# A helical minibinder for zinc finger BED domain-containing protein 5

The binder covers a largely hydrophobic surface of zinc finger BED domain-containing protein 5, where a group of strands meets a helix. Every structure and binding outcome here comes from a predictive model, and none has been measured in an experiment.

Target sequence, possibly one domain of the protein: MHQDIPENLKTLPLSDSTVKRRIDEMAVNIEKNLISILQNSSFSMQLDESTLADNNALLMACVHYFDENNTLQEEMLFAIKLITDTRGLSIFNIVKSYFTKNNIPLNNIVACLLMKHHQW

Starting binder: DEDEDEDEDEDRRTRLLLMAAFLLQLIIKSDIKDDKEIEKAYEKMEKADEKAENFEEFREGAKKIVAEVLQ

Structure prediction before any mutation:
């Protein structure tokens, strides 16, 4: 997603809290724009998992869609940390809840792919 | 290959992701909206996972479960 402005920017005339707030506002707007696109168009989704340093998994969802100029776009939609007791149904519900919360119809997904070992 | 070279944690996580992907296919391909139907399919996949001796056997079992529900 978006990186916060480093705390070492405290030497600038702007307050640290003002800079952080502006970055957070930009991150929200970018996500809202992507969500709006996905609400109104077909896309494919790739689910992937990686192991974090604390031995928990990170569930990543990336989406691919064609914009108004027929240019293929690839964007990360979310990254959510999984705890060690996560079940397959729980992963499904995490994805479904994100889509429901953001009013993205699951039927707009035209394909769902996995990492290289089990892509179907 | 995957059963021989992967540790138990990676194999388990891959199976969990595969289950989630198959459940999503039920919505994508057949517009199944009922949470009870999704949960029933998942329970069958979980039983197939318990009986499978290797990942390929699990994958084929779960794939058949999805195919039966999509009929």
């Amino acid at each position: 997603m978006h990186q916060d402005i480093p705390e070492n920017l405290k030497t600038l005339p702007l307050s640290d809290s003002t800079v952080k707030r502006r970055i957070d506002e930009m991150a929200v707007n970018i996500e809202k724009n992507l969500i709006s696109i996905l609400q109104n168009s077909s896309f494919s989704m790739q689910l992937d998992e990686s192991t974090l340093a604390d031995n928990n998994a990170l569930l990543m969802a990336c989406v691919h869609y064609f914009d108004e100029n027929n240019t293929l776009q690839e964007e990360m939609l979310f990254a959510i940390k999984l705890i060690t007791d996560t079940r397959g149904l729980s992963i499904f519900n995490i994805v479904k809840s994100y889509f429901t919360k953001n009013n993205i119809p699951l039927n707009n997904i035209v394909a769902c792919l996995l990492m290289k070992h089990h892509q179907w | 290959d995957e059963d021989e070279d992967e540790d138990e944690d990676e194999d388990r996580r891959t199976r969990l992701l595969l289950m989630a992907a198959f459940l999503l296919q039920l919505i994508i391909k057949s517009d199944i909206k009922d949470d009870k139907e999704i949960e029933k399919a998942y329970e069958k996949m979980e039983k197939a996972d318990e009986k499978a001796e290797n990942f390929e056997e699990f994958r084929e079992g779960a794939k058949k479960i999805v195919a039966e529900v999509l009929q």

The target's strands present Leu47, Asp48, Glu49 and Leu114, and its helix presents Gly88, Leu89, Ile91, Phe92, Val95 and Lys96. The binder has three helices and lays helix 1 across both regions, with helix 2 also meeting the target's helix. Each round mutates the running best, which is initially the starting binder.

## The second half of helix 1

Round 1 tries p.Ile27Arg in helix 1, where the isoleucine rests against the target's Phe92 and Leu106 and has a backbone hydrogen bond with its Asn107. With this mutation, the binder is predicted to bind just about as before, and it is not kept. Arginine loses the hydrogen bond but retains both hydrophobic neighbors, probably through the nonpolar stem of its side chain.

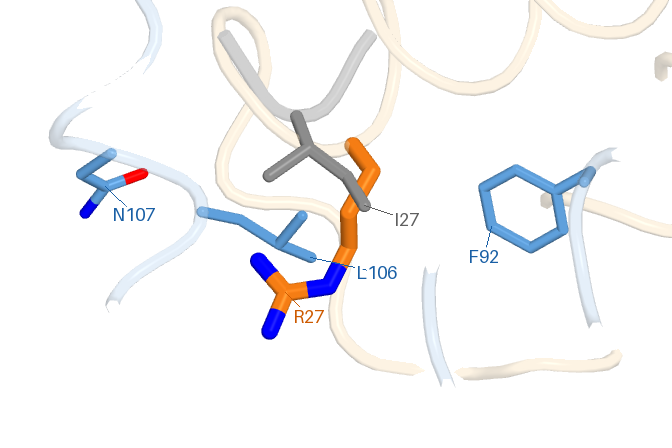
The p.Ile27Arg site near the target's Phe92, Leu106 and Asn107, with the old side chain gray, the new one orange and target residues blue. Only one of the repeated predictions is pictured each time, with dashes for its possible hydrogen bonds; the discussion ignores those that don't recur across predictions.

Round 2 tries p.Ala21Val, at a helix 1 alanine that only grazes the target's Leu114. It yields a binder modelled to grip the target far more firmly, and this becomes the running best. Valine reaches the target's Leu47, Cys112, Leu113 and Leu114. Its two extra methyl groups appear to fill a hydrophobic hollow on the strands that alanine leaves open.

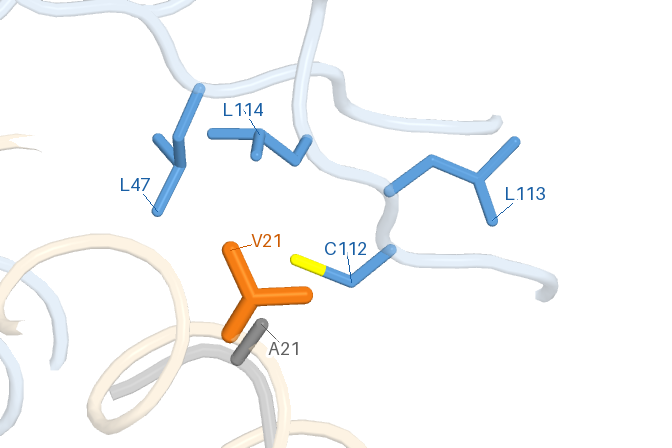
The p.Ala21Val site with the target's Leu47, Cys112, Leu113 and Leu114.

## The strands and the target's helix

Round 3 combines p.Leu17Trp + p.Asp35Gln + p.Tyr42Gln. Binder Leu17 lies on the target's Leu47, Asp48, Glu49 and Leu114. In helix 2, Asp35 forms a salt bridge with target Lys96, while Tyr42 hydrogen-bonds to target Arg87 and covers Gly88 and Leu89. With all three, predicted affinity falls sharply, and they are dropped. The model cannot place this binder reliably. Crowding by tryptophan, the missing charge and the missing tyrosine ring could each contribute.

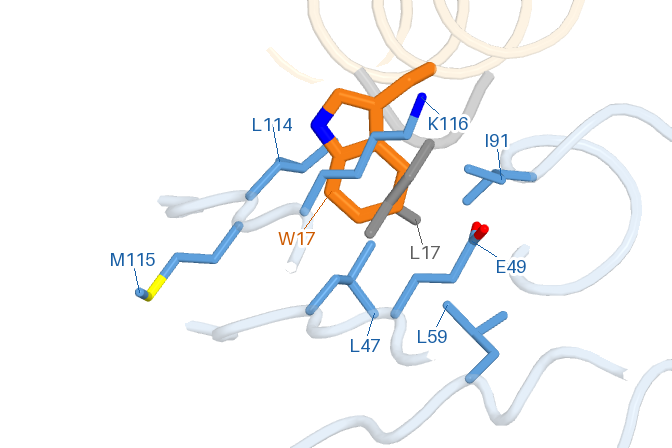
The p.Leu17Trp site with the target's Leu47, Glu49, Ile91 and Leu114.

Round 4 tries p.Gln25Phe, replacing a helix 1 glutamine that hydrogen-bonds to the backbone of target Cys112. The resulting binder is expected to bind much less avidly, so glutamine stays. Phenylalanine finds no lasting contact. An exposed strand backbone probably needs a polar partner, a role that this ring cannot fill.

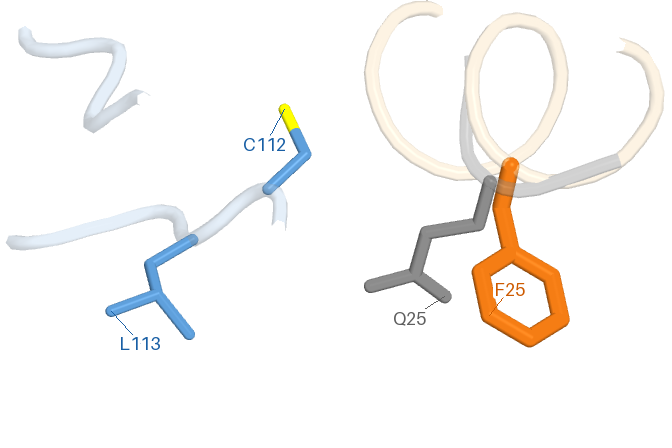
The p.Gln25Phe site beside the target's Cys112 and Leu113.

Round 5 combines p.Leu16Ile + p.Leu24Pro + p.Tyr42Lys. Binder Leu16 touches the target's Arg87 and Gly88, Leu24 sits against its Phe92, Val95 and Cys112, and Tyr42 covers its Arg87 to Leu89. Together they give a far weaker computed grip and are discarded. No dependable binding arrangement emerges. Proline is a natural suspect because it disrupts helical hydrogen bonding, but the round does not isolate it.

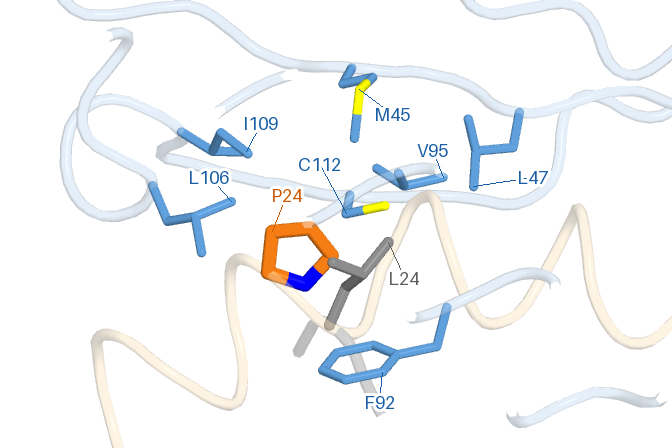
The p.Leu24Pro variant laid onto the earlier design's pose, near the target's Phe92, Val95 and Cys112.

Round 6 tries p.Val21Leu, where the valine contacts the target's Leu47 and Cys112 to Leu114. In this event, affinity is predicted to decrease, and valine is retained. Leucine keeps three of those neighbors but loses Leu47. The hollow seems to select for shape, with alanine too small and leucine too long to seat as well as valine.

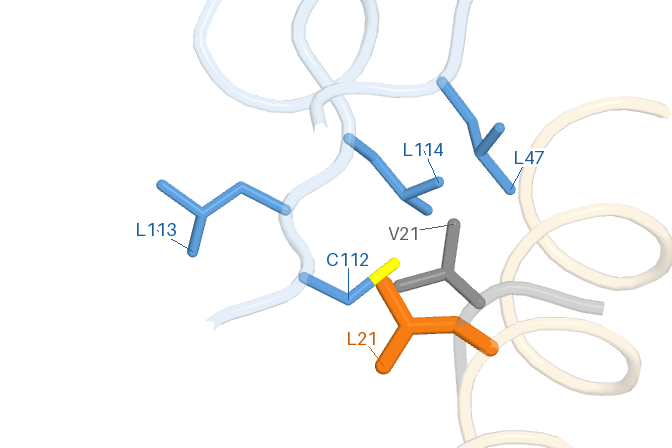
The p.Val21Leu site with the target's Leu47, Cys112, Leu113 and Leu114.

## Around the target's Arg87 and Gly88

Round 7 tries p.Met19Phe, at a helix 1 methionine lying over target Gly88. With this mutation, the modelled binder binds far less avidly, so it is set aside. Phenylalanine still touches Gly88, and the contacts do not explain the loss. A rigid ring may fit this close approach less easily than a flexible chain.

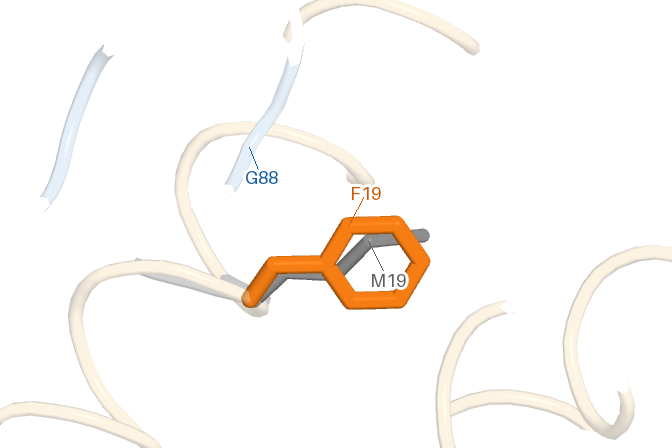
The p.Met19Phe site next to the target's Gly88.

Round 8 tries p.Glu46Leu in helix 2, where the glutamate just brushes target Arg87. It yields a binder predicted to grip about as firmly as the running best, and it is not carried forward. Leucine makes no stable contact, which suggests that this position is peripheral.

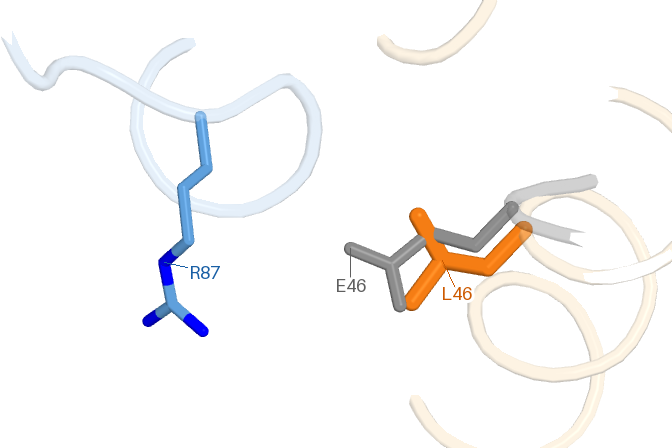
The p.Glu46Leu site near the target's Arg87.

## The first half of helix 1

Round 9 tries p.Thr14Leu, at a threonine that only skims the target's Glu49 and Leu114. Computed affinity increases, and this design becomes the running best. Leucine settles against the target's Leu114 and His118, although binder Leu16 loses touch with target Arg87. The longer nonpolar side chain probably extends the hydrophobic contact along the strands.

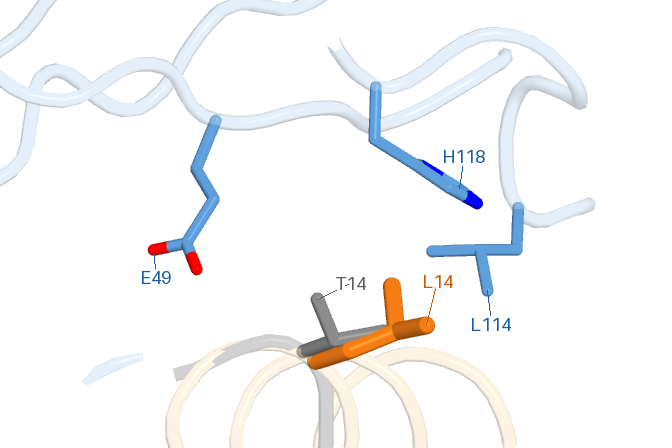
The p.Thr14Leu site with the target's Glu49, Leu114 and His118.

Round 10 tries p.Ala20Leu, where the alanine faces the target's Ile91 and Phe92. With leucine, the binder is expected to bind much less avidly, and alanine stays. The new side chain also reaches the target's Leu47, Leu59 and Val95, but binder Met19 leaves target Gly88, Val21 leaves target Leu47, and Arg13 loses a hydrogen bond to the backbone of target Asn55. The added bulk seems to push helix 1 out of place, so touching more residues need not mean a better fit.

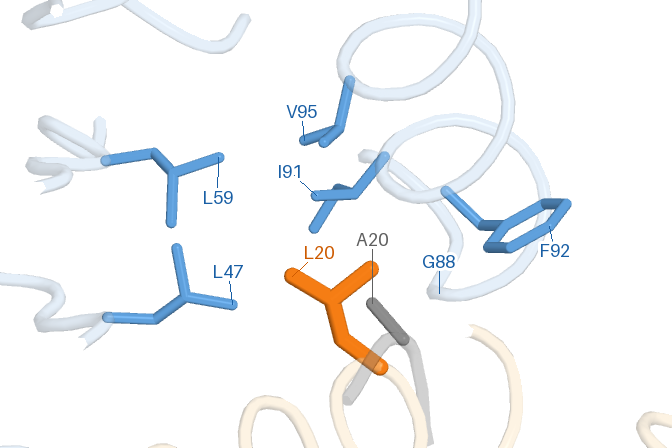
The p.Ala20Leu site among the target's Leu47, Leu59, Ile91, Phe92 and Val95.

Round 11 tries p.Leu17Gln, replacing the leucine that lies on the target's Leu47, Asp48 and Leu114. It gives a far looser predicted grip and is dropped. Glutamine hydrogen-bonds to target Glu49 and still touches Leu114, and binder Glu10 gains a salt bridge with target Lys116. However, position 17 no longer meets target Leu47, and binder Leu24 leaves target Cys112. The polar gains apparently cannot repay the lost hydrophobic packing.

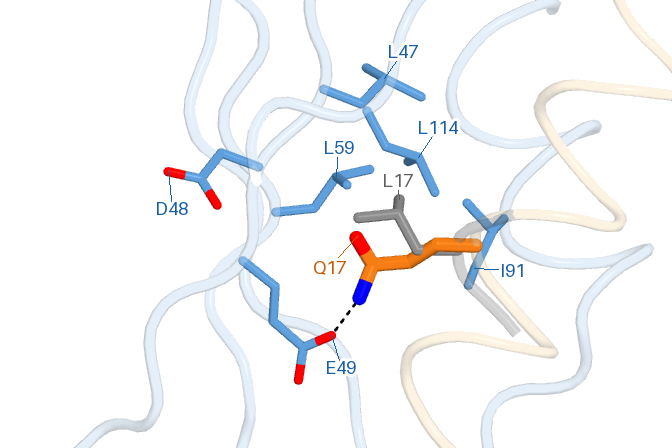
The p.Leu17Gln site with the target's Leu47, Asp48, Glu49 and Leu114.

Round 12 tries p.Asp11Glu, at a helix 1 aspartate with no regular partner on the target. Modelled affinity stays put, and the running best is unchanged. Glutamate keeps the charge and likewise makes no lasting contact.

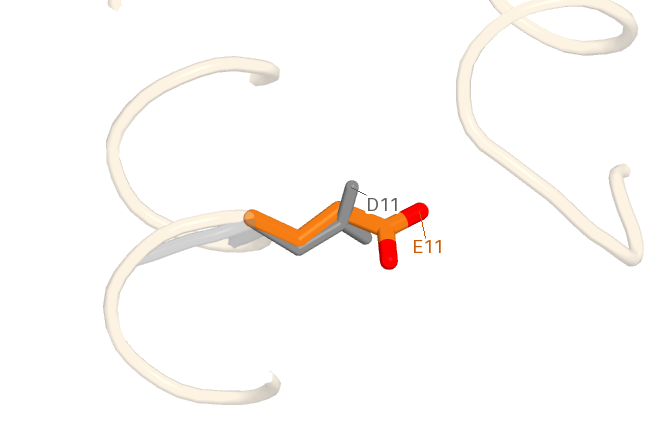
The p.Asp11Glu site, with no target residue close enough to be drawn.

## Along helix 1 and around the target's Phe92

Round 13 combines p.Leu16Val + p.Leu23His + p.Phe55Trp. Binder Leu16 touches target Gly88, Leu23 rests on the target's Leu89 and Phe92, and Phe55 in helix 3 grazes target Leu114. With these mutations, the binder is predicted to bind far less avidly, and none is kept. Its position on the target becomes uncertain. Histidine brings polarity to a hydrophobic contact, but this round cannot separate its effect from the others.

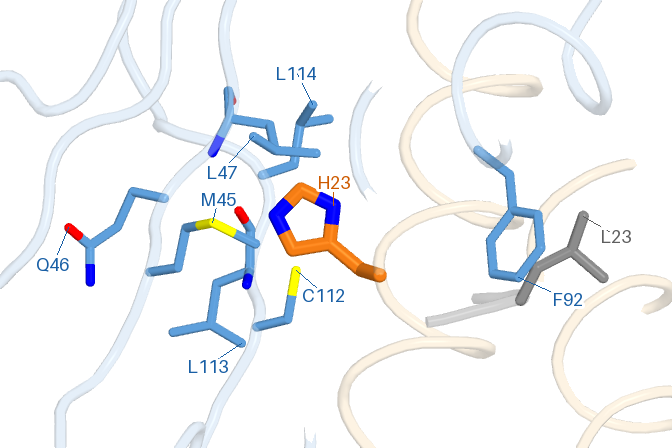
The p.Leu23His variant laid onto the earlier design's pose, with the target's Leu47, Phe92 and Cys112 among the residues drawn.

Round 14 combines p.Leu17Asn + p.Ile28Thr + p.Glu43Asp. Binder Leu17 covers the target's Leu47, Asp48 and Leu114, Ile28 meets target Ile109, and Glu43 in helix 2 has no steady partner. The trio yields a much weaker computed grip and is discarded. Asparagine retains only Leu114, threonine touches the target's Leu106 and Ile109, and aspartate remains unengaged. Binder Arg13 and Val21 also lose contacts. Round 11 makes a polar residue at position 17 a plausible cause, though the other mutations may contribute.

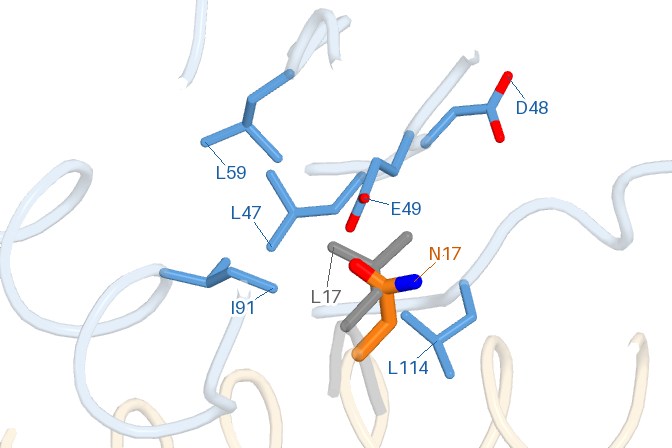
The p.Leu17Asn site with the target's Leu47, Asp48, Glu49 and Leu114.

Round 15 tries p.Ile27Ala, shortening the side chain that touches the target's Phe92 and Leu106. Affinity is expected to stay about the same, and the running best stands. Alanine keeps Phe92 and gives up Leu106. Since arginine is also tolerated, the isoleucine side chain probably contributes little.

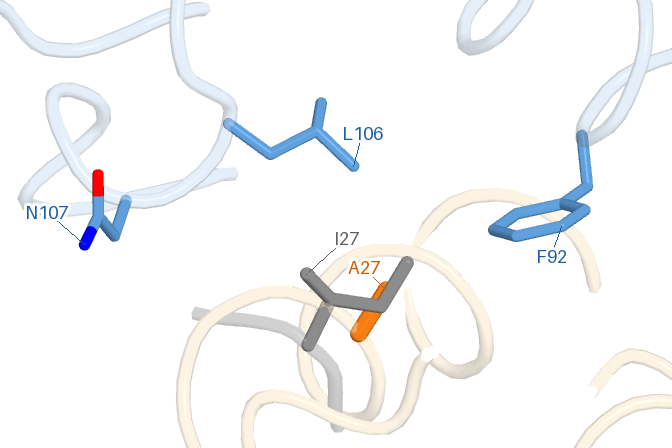
The p.Ile27Ala site near the target's Phe92, Leu106 and Asn107.

Round 16 combines p.Leu16Ile + p.Ile27Ala + p.Asp49Asn. Binder Leu16 touches target Gly88, Ile27 meets the target's Phe92 and Leu106, and Asp49 in helix 2 makes no steady contact. With these mutations, the binder is predicted to bind more avidly, and all three enter the running best. Ile16 lies against target Arg87, Ala27 keeps Phe92, and Asn49 stays unengaged. Binder Ala20 shifts from target Phe92 to Gly88, which Met19 leaves.

Because p.Ile27Ala alone is neutral, the gain may come from resettling around position 16, from the charge removed at position 49, or from the combination. Isoleucine at 16 also appears in round 5, which shows how little a combined result says about one member.

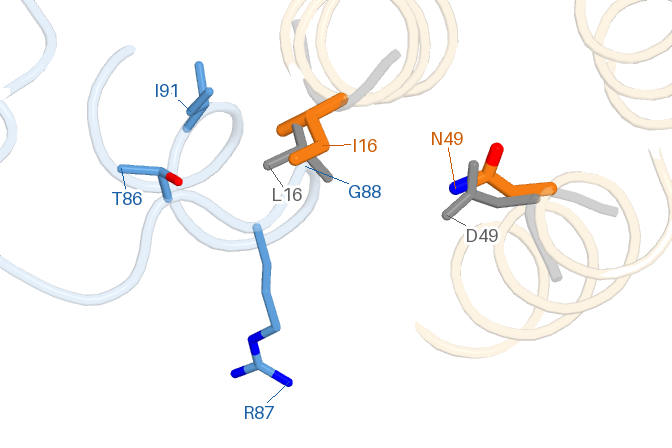
The p.Leu16Ile + p.Asp49Asn sites with the target's Thr86, Arg87, Gly88 and Ile91.

Round 17 tries p.Leu23His alone, at the leucine resting on the target's Leu89 and Phe92. It yields a far weaker modelled grip, so leucine stays. The model finds no trustworthy placement for the binder. This patch probably needs a nonpolar partner, and the same mutation could be enough to account for round 13.

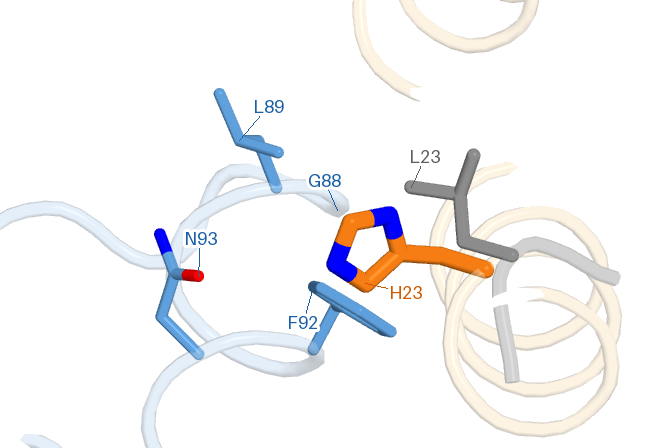
The p.Leu23His variant laid onto the earlier design's pose, near the target's Gly88, Leu89, Phe92 and Asn93.

## Helix 3 and the middle of helix 1

Round 18 tries p.Glu56Asp, at a helix 3 glutamate with no persistent target contact. Predicted affinity holds level, and the mutation is not kept. Aspartate preserves the charge and also finds no partner, as might be expected outside the interface.

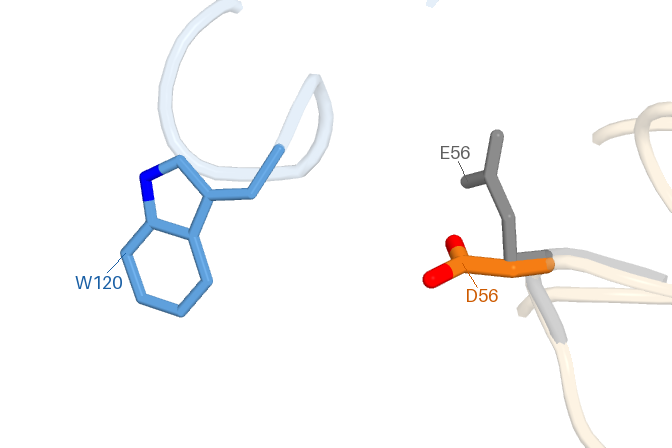
The p.Glu56Asp site with the target's Trp120.

Round 19 combines p.Leu18Met + p.Ala20Tyr + p.Ala27Phe, all in helix 1. Binder Leu18 touches target Leu114, Ala20 faces the target's Gly88 and Ile91, and Ala27 meets target Phe92. With these mutations, the binder is expected to bind much less avidly, and they are dropped. No reliable bound arrangement is found. Tyrosine at 20 would fit the crowding inferred in round 10, but it is not tested alone.

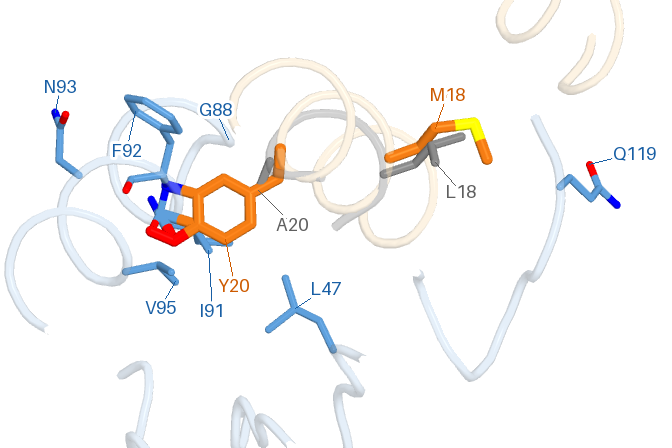
The p.Ala20Tyr + p.Leu18Met sites with the target's Leu47, Gly88, Ile91, Phe92 and Val95.

## The interface as a whole

The best design comes from round 16 and carries p.Thr14Leu + p.Leu16Ile + p.Ala21Val + p.Ile27Ala + p.Asp49Asn. It is predicted to bind far better than the start, and its interface is modelled with confidence.

Final binder: DEDEDEDEDEDRRLRILLMAVFLLQLAIKSDIKDDKEIEKAYEKMEKANEKAENFEEFREGAKKIVAEVLQ

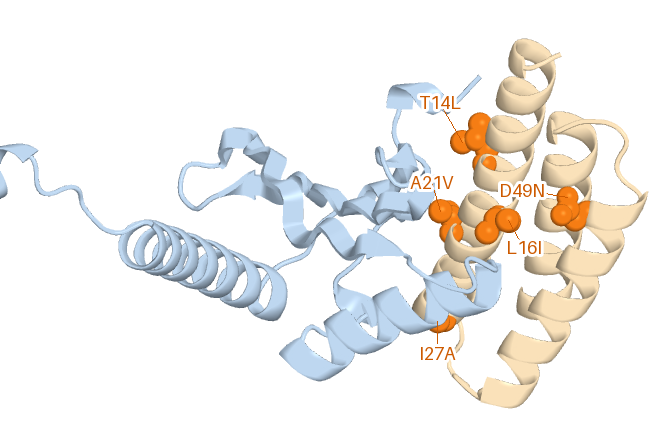
The final complex, with the target pale blue, the binder pale orange and the side chains that differ from the start shown as orange spheres.

The predictions favor a closely fitted hydrophobic face on helix 1. Against the target's strands, they favor valine at binder position 21, leucine at 17 over target Leu47, and leucine at 14 toward target His118. Against the target's helix, they favor a small residue at 20 and leucine at 23. At the edge, they favor Gln25, whose amide can pair with the backbone of target Cys112.

Binder Leu24, Asp35 and Tyr42 keep their contacts with the target's helix, but are changed only in combinations, so their individual worth is unknown. Positions 11, 27, 46 and 56 tolerate the single substitutions tried. The predictions argue against polar residues at 17 or 23, added bulk at 20, leucine in place of valine at 21, and phenylalanine at 19 or 25.